Binder design against 1,4-dihydroxy-2-naphthoyl-CoA hydrolase, one step at a time

Target, 1,4-dihydroxy-2-naphthoyl-CoA hydrolase: MSTPVHRATRQVRFQHCDPAGIVFYPRYFELLEEIVTTWLASLTDAGSEAALLAARGEAPRIERLECRFSRPSLLGEHIDYTLEVRDVDAARVTLDYRIQHGTEERVAGTIVLRWYRFAPRPEAAALPPTLRTRLGPPAQRT
Binder, starting minibinder of 69 residues: GRFRLGRGMTITLTFRRVGDRWKLEPLVVDIKEPTPESQREMFALLRRILEANDFSPAELERIERELSQ

The site on the target combines a strand, Pro60 to Phe69, with a helix that presents Tyr25, Pro26, Arg27, Phe29, Glu30 and Glu33. Loop residues Asp18, Ile22, Val23, Phe24, Phe118 and Pro122 lie around them. The surface is therefore mixed: greasy and aromatic patches sit beside charged side chains.

The binder lays its third strand along the target strand, where Leu27, Val29 and Ile31 form backbone hydrogen bonds with target Cys67, Leu65 and Glu63. Binder Asp30 forms a salt bridge with target Arg64. From the binder's first helix, Phe43 and Leu46 rest on target Phe29, and Arg47 pairs with target Glu30.

Structures and outcomes alike are computed, not measured: each substitution is judged by how well a structure prediction model rates the resulting interface. Each step changes the parent, meaning the best design so far.

Q: Step 1 makes I31V in the starting design, trimming a side chain near the end of the binder's third strand. What happens?
A: I31V is predicted to impair binding greatly, so the parent stays. Ile31 pairs through its backbone with target Glu63, but the model gives no trustworthy placement for Val31. Valine is smaller and offers less greasy surface, which may matter, though the contacts cannot confirm it.

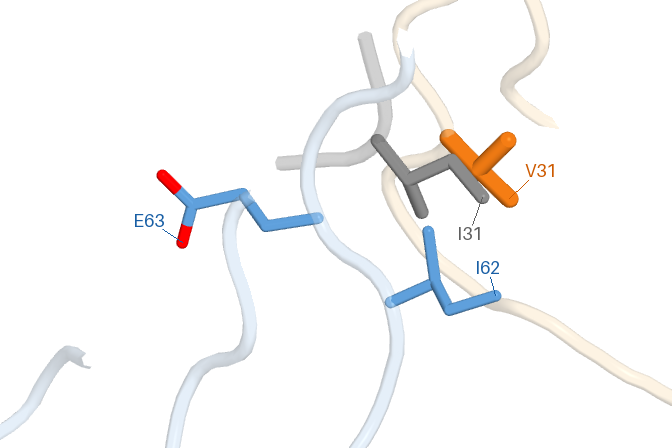
Close-up of I31V with target Ile62 and Glu63 (old side chain gray, new one orange, target residues blue). Only one of the repeated predictions is pictured each time, with dashes for its possible hydrogen bonds; only those that persist from model to model count as bonds in the text.

Q: Step 2 makes V29I, adding bulk in the middle of the same strand. Does the parent change?
A: No; V29I greatly underperforms the parent in silico. Val29 shares a backbone hydrogen bond with target Leu65, while the pose with Ile29 is too uncertain to read. The contacts leave this result unexplained.

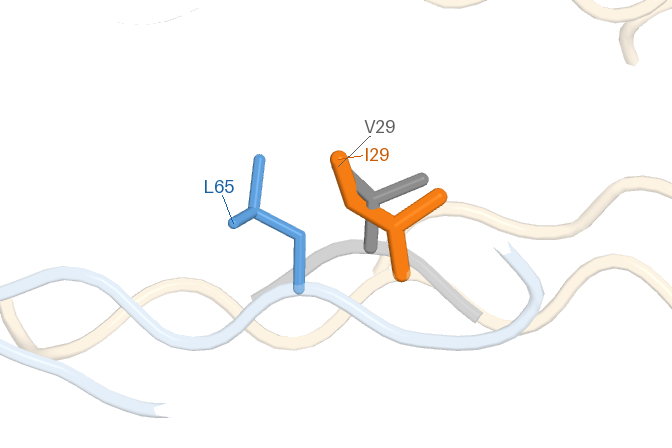
Close-up of V29I with target Leu65.

Q: Step 3 makes A52P, in the loop after the binder's first helix. How does proline compare with alanine?
A: A52P is predicted to bind more tightly and becomes the parent. Ala52 only grazes target Tyr25, and Pro52 has no lasting contact of its own. The neighboring Asn53 changes instead: it gives up packing against Tyr25, while its side chain gains hydrogen bonds to target Asp18 and to the backbone of target Ile22. Proline's stiffness may help settle this loop.

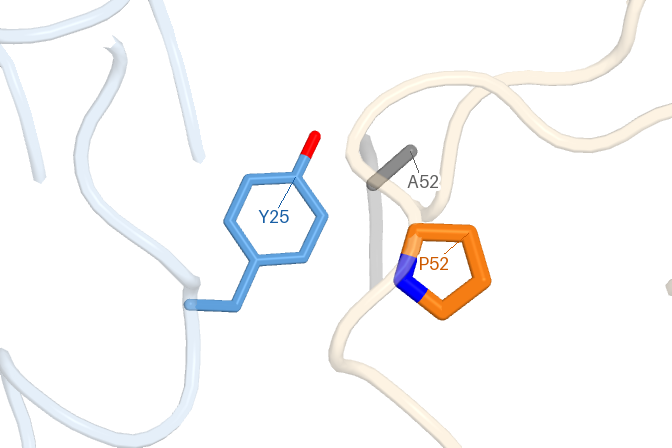
Close-up of A52P with target Tyr25.

Q: Step 4 makes P26R, early in the third strand. What does arginine do there?
A: It is predicted to improve binding by a large margin, and P26R joins the parent. Pro26 makes only slight contact with target Cys67 and Arg68, whereas Arg26 lies against Arg68. Nearby, the backbones of Leu24 and Asn53 gain hydrogen bonds to target Tyr25, and Glu25 pairs with Phe69. Proline has no backbone NH to offer a neighboring strand, so its removal probably helps.

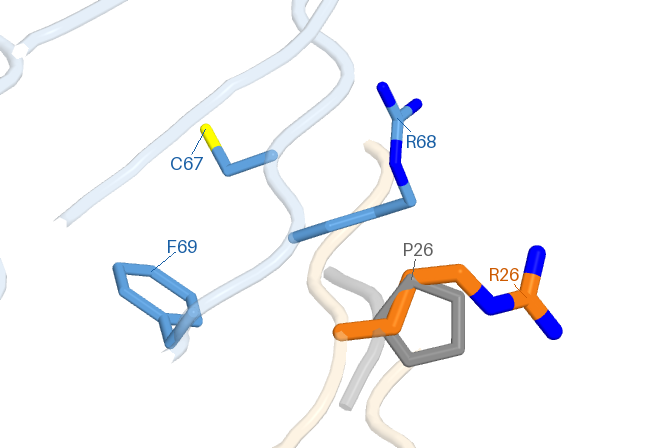
Close-up of P26R with target Cys67, Arg68 and Phe69.

Q: Step 5 combines T14I in the second strand, I31L in the third, and P52A and N53D in the loop. Where does the set land?
A: It performs on a par with the parent in silico and is not carried forward. Residue 14 is away from the target in both versions. Leu31 keeps the backbone pairing with target Glu63 and also packs against it. Ala52 lightly touches Phe24 and Tyr25. Asp53 loses the side-chain hydrogen bonds to Asp18 and the Ile22 backbone, plausibly because it brings a negative charge near Asp18. Whether gains offset losses cannot be separated here.

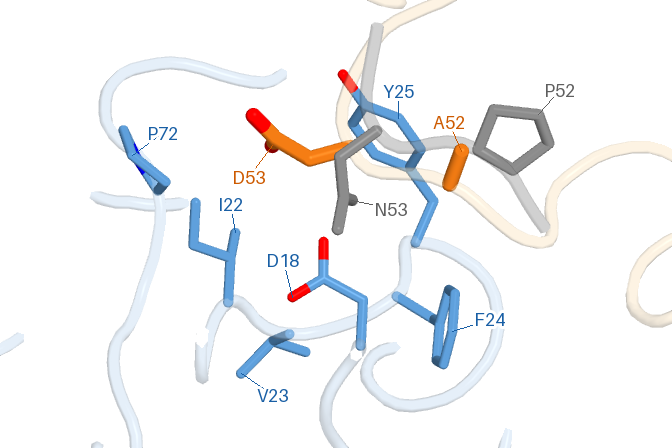
Close-up of N53D and P52A with target Asp18, Ile22, Val23, Phe24, Tyr25 and Pro72.

Q: Step 6 combines L27F in the third strand with E33A, P34W and F55W in loops. Does more aromatic surface change the result?
A: Hardly; the set is predicted to bind about as tightly as the parent, which stays. Phe27 keeps Leu27's contacts with target Phe29 and Cys67 and adds Leu65 and Phe69. Trp34 settles on Arg61, Tyr116, Phe118 and Pro122. Residue 33 has no lasting contact either way, and residue 55 stays against Tyr25. Elsewhere, Arg47 leaves Pro26 and Leu50 leaves Tyr25, which may offset the new contacts.

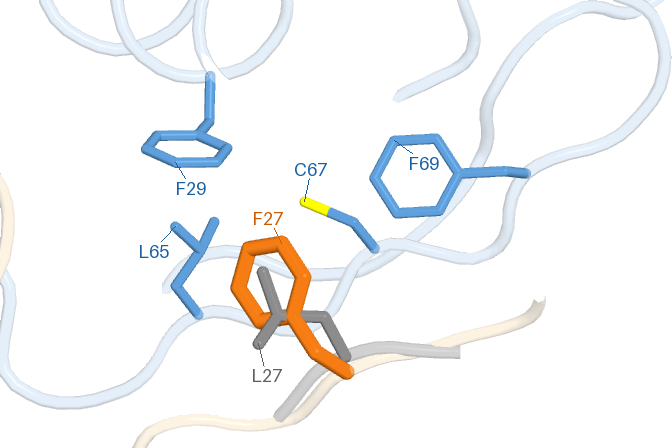
Close-up of L27F with target Phe29, Leu65, Cys67 and Phe69.

Q: Step 7 makes R26G, removing the side chain introduced at step 4. What remains?
A: Nearly everything: R26G matches the parent in silico, and the parent keeps Arg26. Gly26 loses the packing on target Arg68 and just brushes Cys67 and Phe69. Because glycine does as well as arginine, the gain at step 4 probably owes more to losing proline than to the arginine side chain.

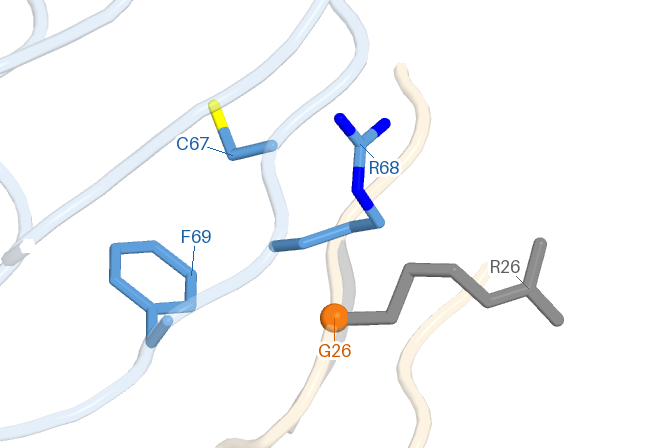
Close-up of R26G with target Cys67, Arg68 and Phe69.

Q: Step 8 combines L27Q in the third strand, E33K and P36E in the following loop, and F43Y in the first helix. How does the set fare?
A: It is predicted to bind far more weakly, so the parent stands. In the parent, Leu27 packs on target Phe29 and Cys67, Pro36 on Phe118, and Phe43 on Phe29, Glu30, Glu33 and Ile62; Glu33 has no steady partner. The new pose is too uncertain to show what replaces these contacts. Putting polar groups against greasy surface is a likely cost, but no single substitution can be blamed.

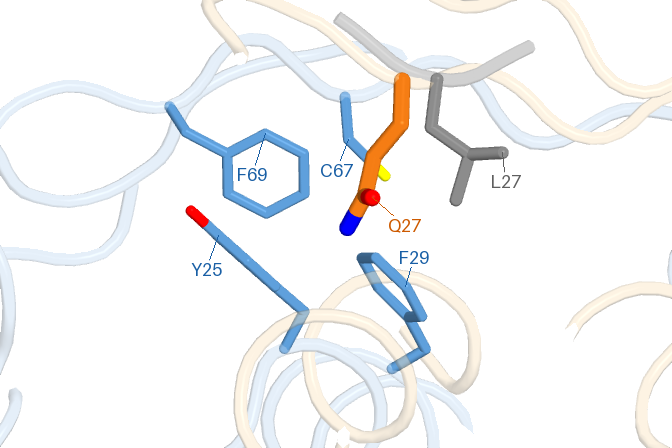
Close-up of L27Q, with the variant laid onto the earlier design's pose, and target Tyr25, Phe29, Cys67 and Phe69.

Q: Step 9 combines V29I in the third strand, Q39N and L46A in the first helix, and N53V in the loop. Does the parent change?
A: Yes; the set outperforms the parent in silico and replaces it. Ile29 keeps the backbone pairing with target Leu65, so the poor result at step 2 does not carry over to this background. Asn39 keeps its hydrogen bonds to Glu33 and the Ile62 backbone, and Ala46 still reaches Pro26 and Phe29. Val53 swaps side-chain hydrogen bonds for packing on Asp18, Ile22 and Phe24. Greasy contact there may help, but the set does not isolate it.

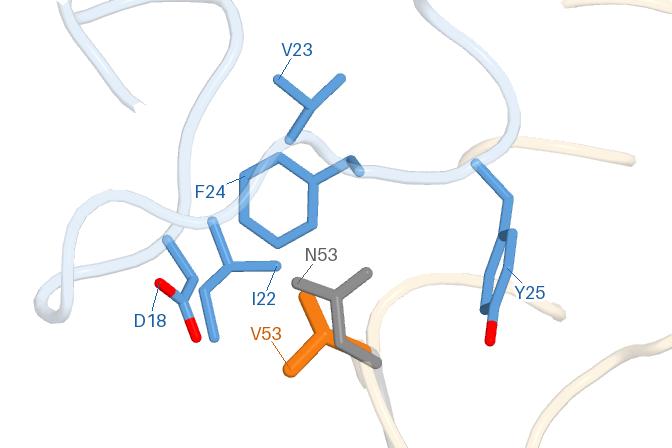
Close-up of N53V with target Asp18, Ile22, Val23, Phe24 and Tyr25.

Q: Step 10 combines D30E in the third strand with P34V, E51Q and V53R in loops. What is the verdict?
A: The set underperforms the parent in silico and is dropped. Glu30 preserves the salt bridge to target Arg64, Val34 gains contacts with Arg61 and Tyr116, and residue 51 still only skims Phe24. Arg53 keeps Ile22 but loses Asp18 and Phe24. Trading a greasy side chain for a charged one may be the cost, though four changes came together.

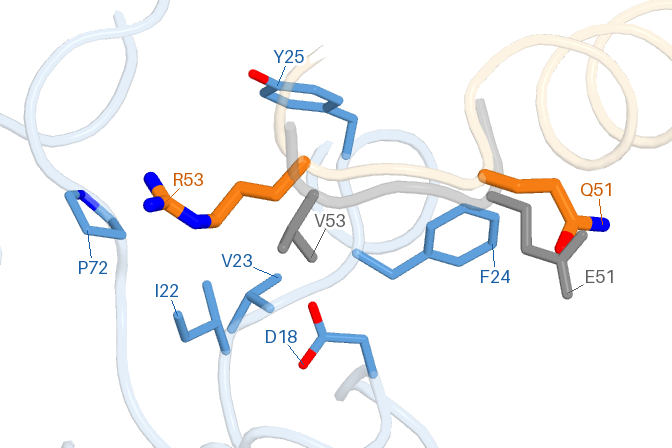
Close-up of V53R and E51Q with target Asp18, Ile22, Val23, Phe24, Tyr25 and Pro72.

Q: Step 11 makes N39D, at the start of the first helix. Does the added charge matter?
A: Little; N39D is predicted to bind as tightly as the parent, which is kept. Asp39 still packs on target Arg61 and Ile62 and bonds to the Ile62 backbone. It loses the hydrogen bond to Glu33 and sits near that residue's matching negative charge. The contacts that survive may be enough to compensate.

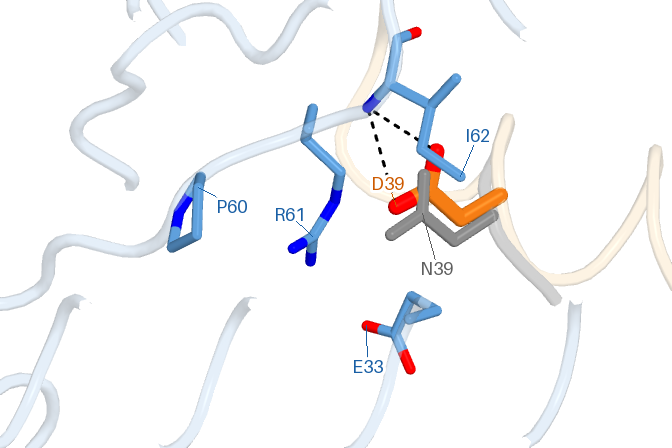
Close-up of N39D with target Glu33, Pro60, Arg61 and Ile62.

Q: Step 12 combines E25M and I31M in the third strand, P36W in the loop and N39W in the first helix. How does it compare?
A: It is predicted to bind more weakly, and the parent remains. Met25 and Met31 keep their backbone pairings with target Phe69 and Glu63. Trp36 loses its backbone hydrogen bond to Arg61 and its contact with Pro122. Trp39 loses the hydrogen bonds to Glu33 and the Ile62 backbone, keeping only packing on those two residues. The bulky rings may cost polar contacts, but the blame stays shared.

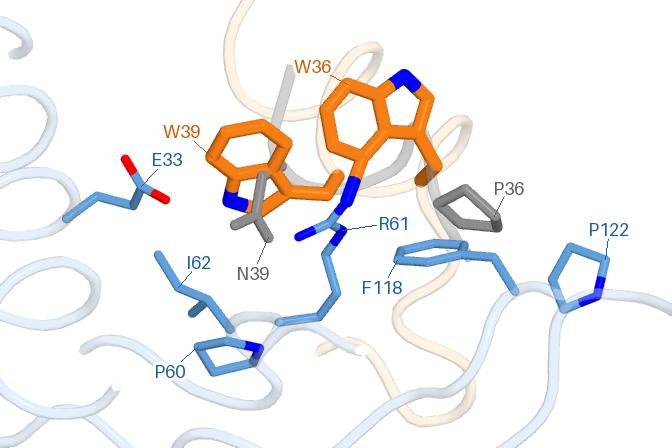
Close-up of N39W and P36W with target Glu33, Pro60, Arg61, Ile62, Phe118 and Pro122.

Q: Step 13 combines K23M, R26S and D30E in the third strand with M42Y in the first helix. What follows?
A: The set is predicted to impair binding, so it goes no further. Arg26 in the parent forms a salt bridge with target Glu66; the short, uncharged Ser26 cannot, and only grazes its neighbors. Met23 adds little, Glu30 keeps its salt bridge to Arg64, and Tyr42 adds Phe29 to the contact with Leu65. Losing the Glu66 salt bridge is a possible cause, not an isolated one.

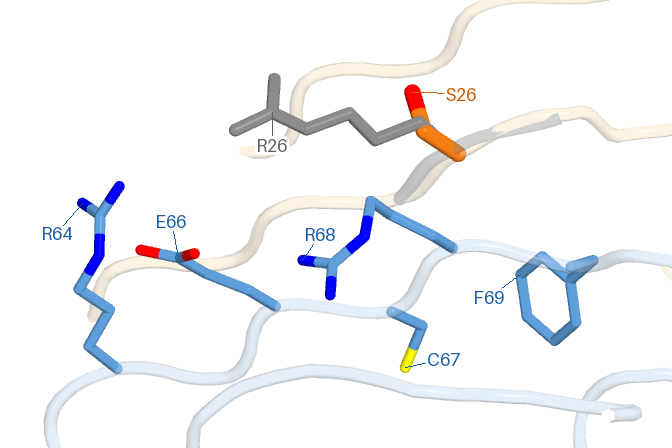
Close-up of R26S with target Arg64, Glu66, Cys67, Arg68 and Phe69.

Q: Step 14 makes E25M on its own. What does this strand position need?
A: Not a particular side chain, it seems: E25M is level with the parent in silico, and the parent keeps Glu25. Both residues pair with target Phe69 through the backbone, which probably explains the tolerance.

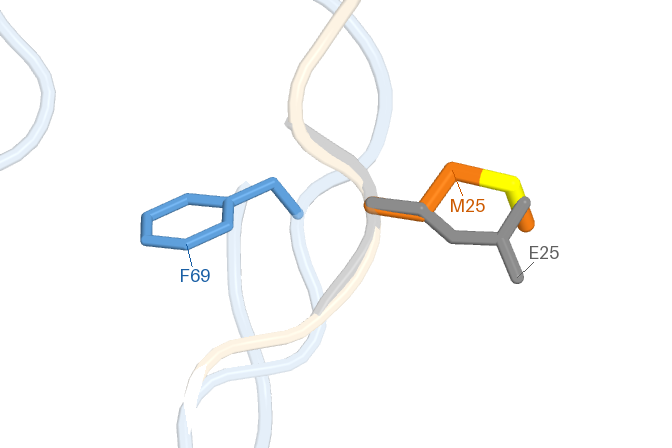
Close-up of E25M with target Phe69.

Q: Step 15 makes V53E, in the loop after the first helix. How does a negative charge do?
A: V53E is predicted to bind more weakly, leaving the parent in place. Glu53 keeps target Ile22 and the backbone hydrogen bond to Tyr25 but loses Asp18 and Phe24. A charged group is probably a poor substitute for valine's greasy contact here. Some packing by Asp30, Pro36 and Asn39 also disappears.

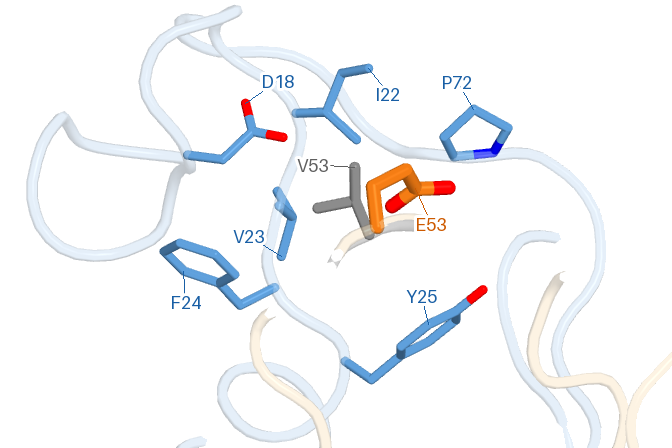
Close-up of V53E with target Asp18, Ile22, Val23, Phe24, Tyr25 and Pro72.

Q: Step 16 makes P36L, in the loop before the first helix. Can leucine stand in for proline?
A: Apparently so: P36L is predicted to bind no better and no worse, and the parent keeps Pro36. Leu36 retains the backbone hydrogen bond to target Arg61 and the packing on Phe118, losing only Pro122. Both side chains are greasy, which fits the small effect.

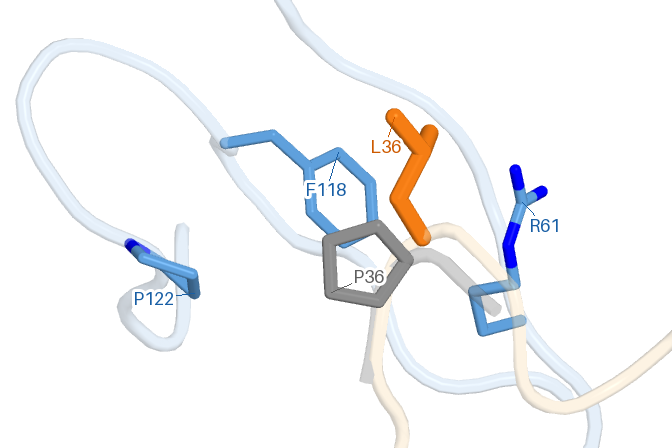
Close-up of P36L with target Arg61, Phe118 and Pro122.

Q: Step 17 makes R16A, in the second strand. Does trimming this long side chain matter?
A: Not noticeably; R16A equals the parent in silico and is not adopted. Arg16 only skims target Ser70, and Ala16 has no steady contact, so there is little to lose.

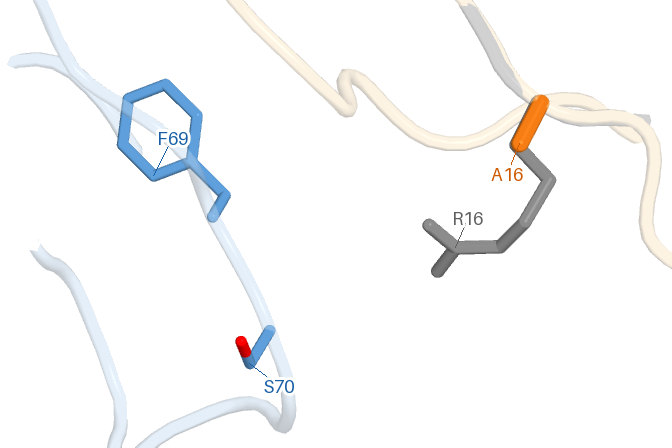
Close-up of R16A with target Phe69 and Ser70.

The overall best is the design from step 9, which carries A52P, P26R, V29I, Q39N, L46A and N53V. It is predicted to bind far more tightly than the starting design.

Final binder: GRFRLGRGMTITLTFRRVGDRWKLERLVIDIKEPTPESNREMFALARRILEPVDFSPAELERIERELSQ

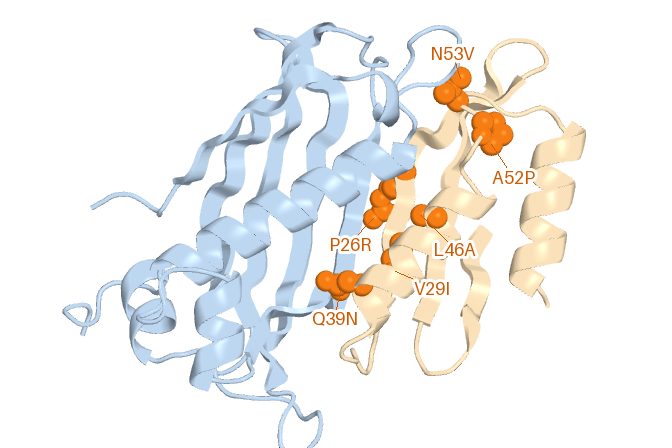
The whole final complex, with the target pale blue, the binder pale orange and the side chains that differ from the start as orange spheres.

What does this target want from a binder? The predictions favor a strand that pairs with the backbones of target Glu63, Leu65, Cys67 and Phe69. Within it, position 27 suits a greasy side chain, Leu or Phe; Gln appears only in a set that fares far worse. Position 31 favors Ile over Val, and Leu is tolerated in a mixed set. Position 29 depends on its surroundings, since Ile fails alone but sits in the best design. Position 26 should avoid proline; Arg and Gly do equally well where compared directly. Asp30 answers target Arg64, and Glu keeps that salt bridge but appears only in weaker sets.

On the helix, a small polar residue at 39, Asn or Asp, suits the edge near Arg61 and Ile62, while Trp appears only in a weaker set. Phe43 and Ala46 cover target Phe29, and Arg47 pairs with Glu30. In the loops, position 36 accepts Pro or Leu. Position 53 favors Val over Glu, and Arg there also belongs to a weaker set. Positions 16 and 25 look free to vary, so changes there promise little.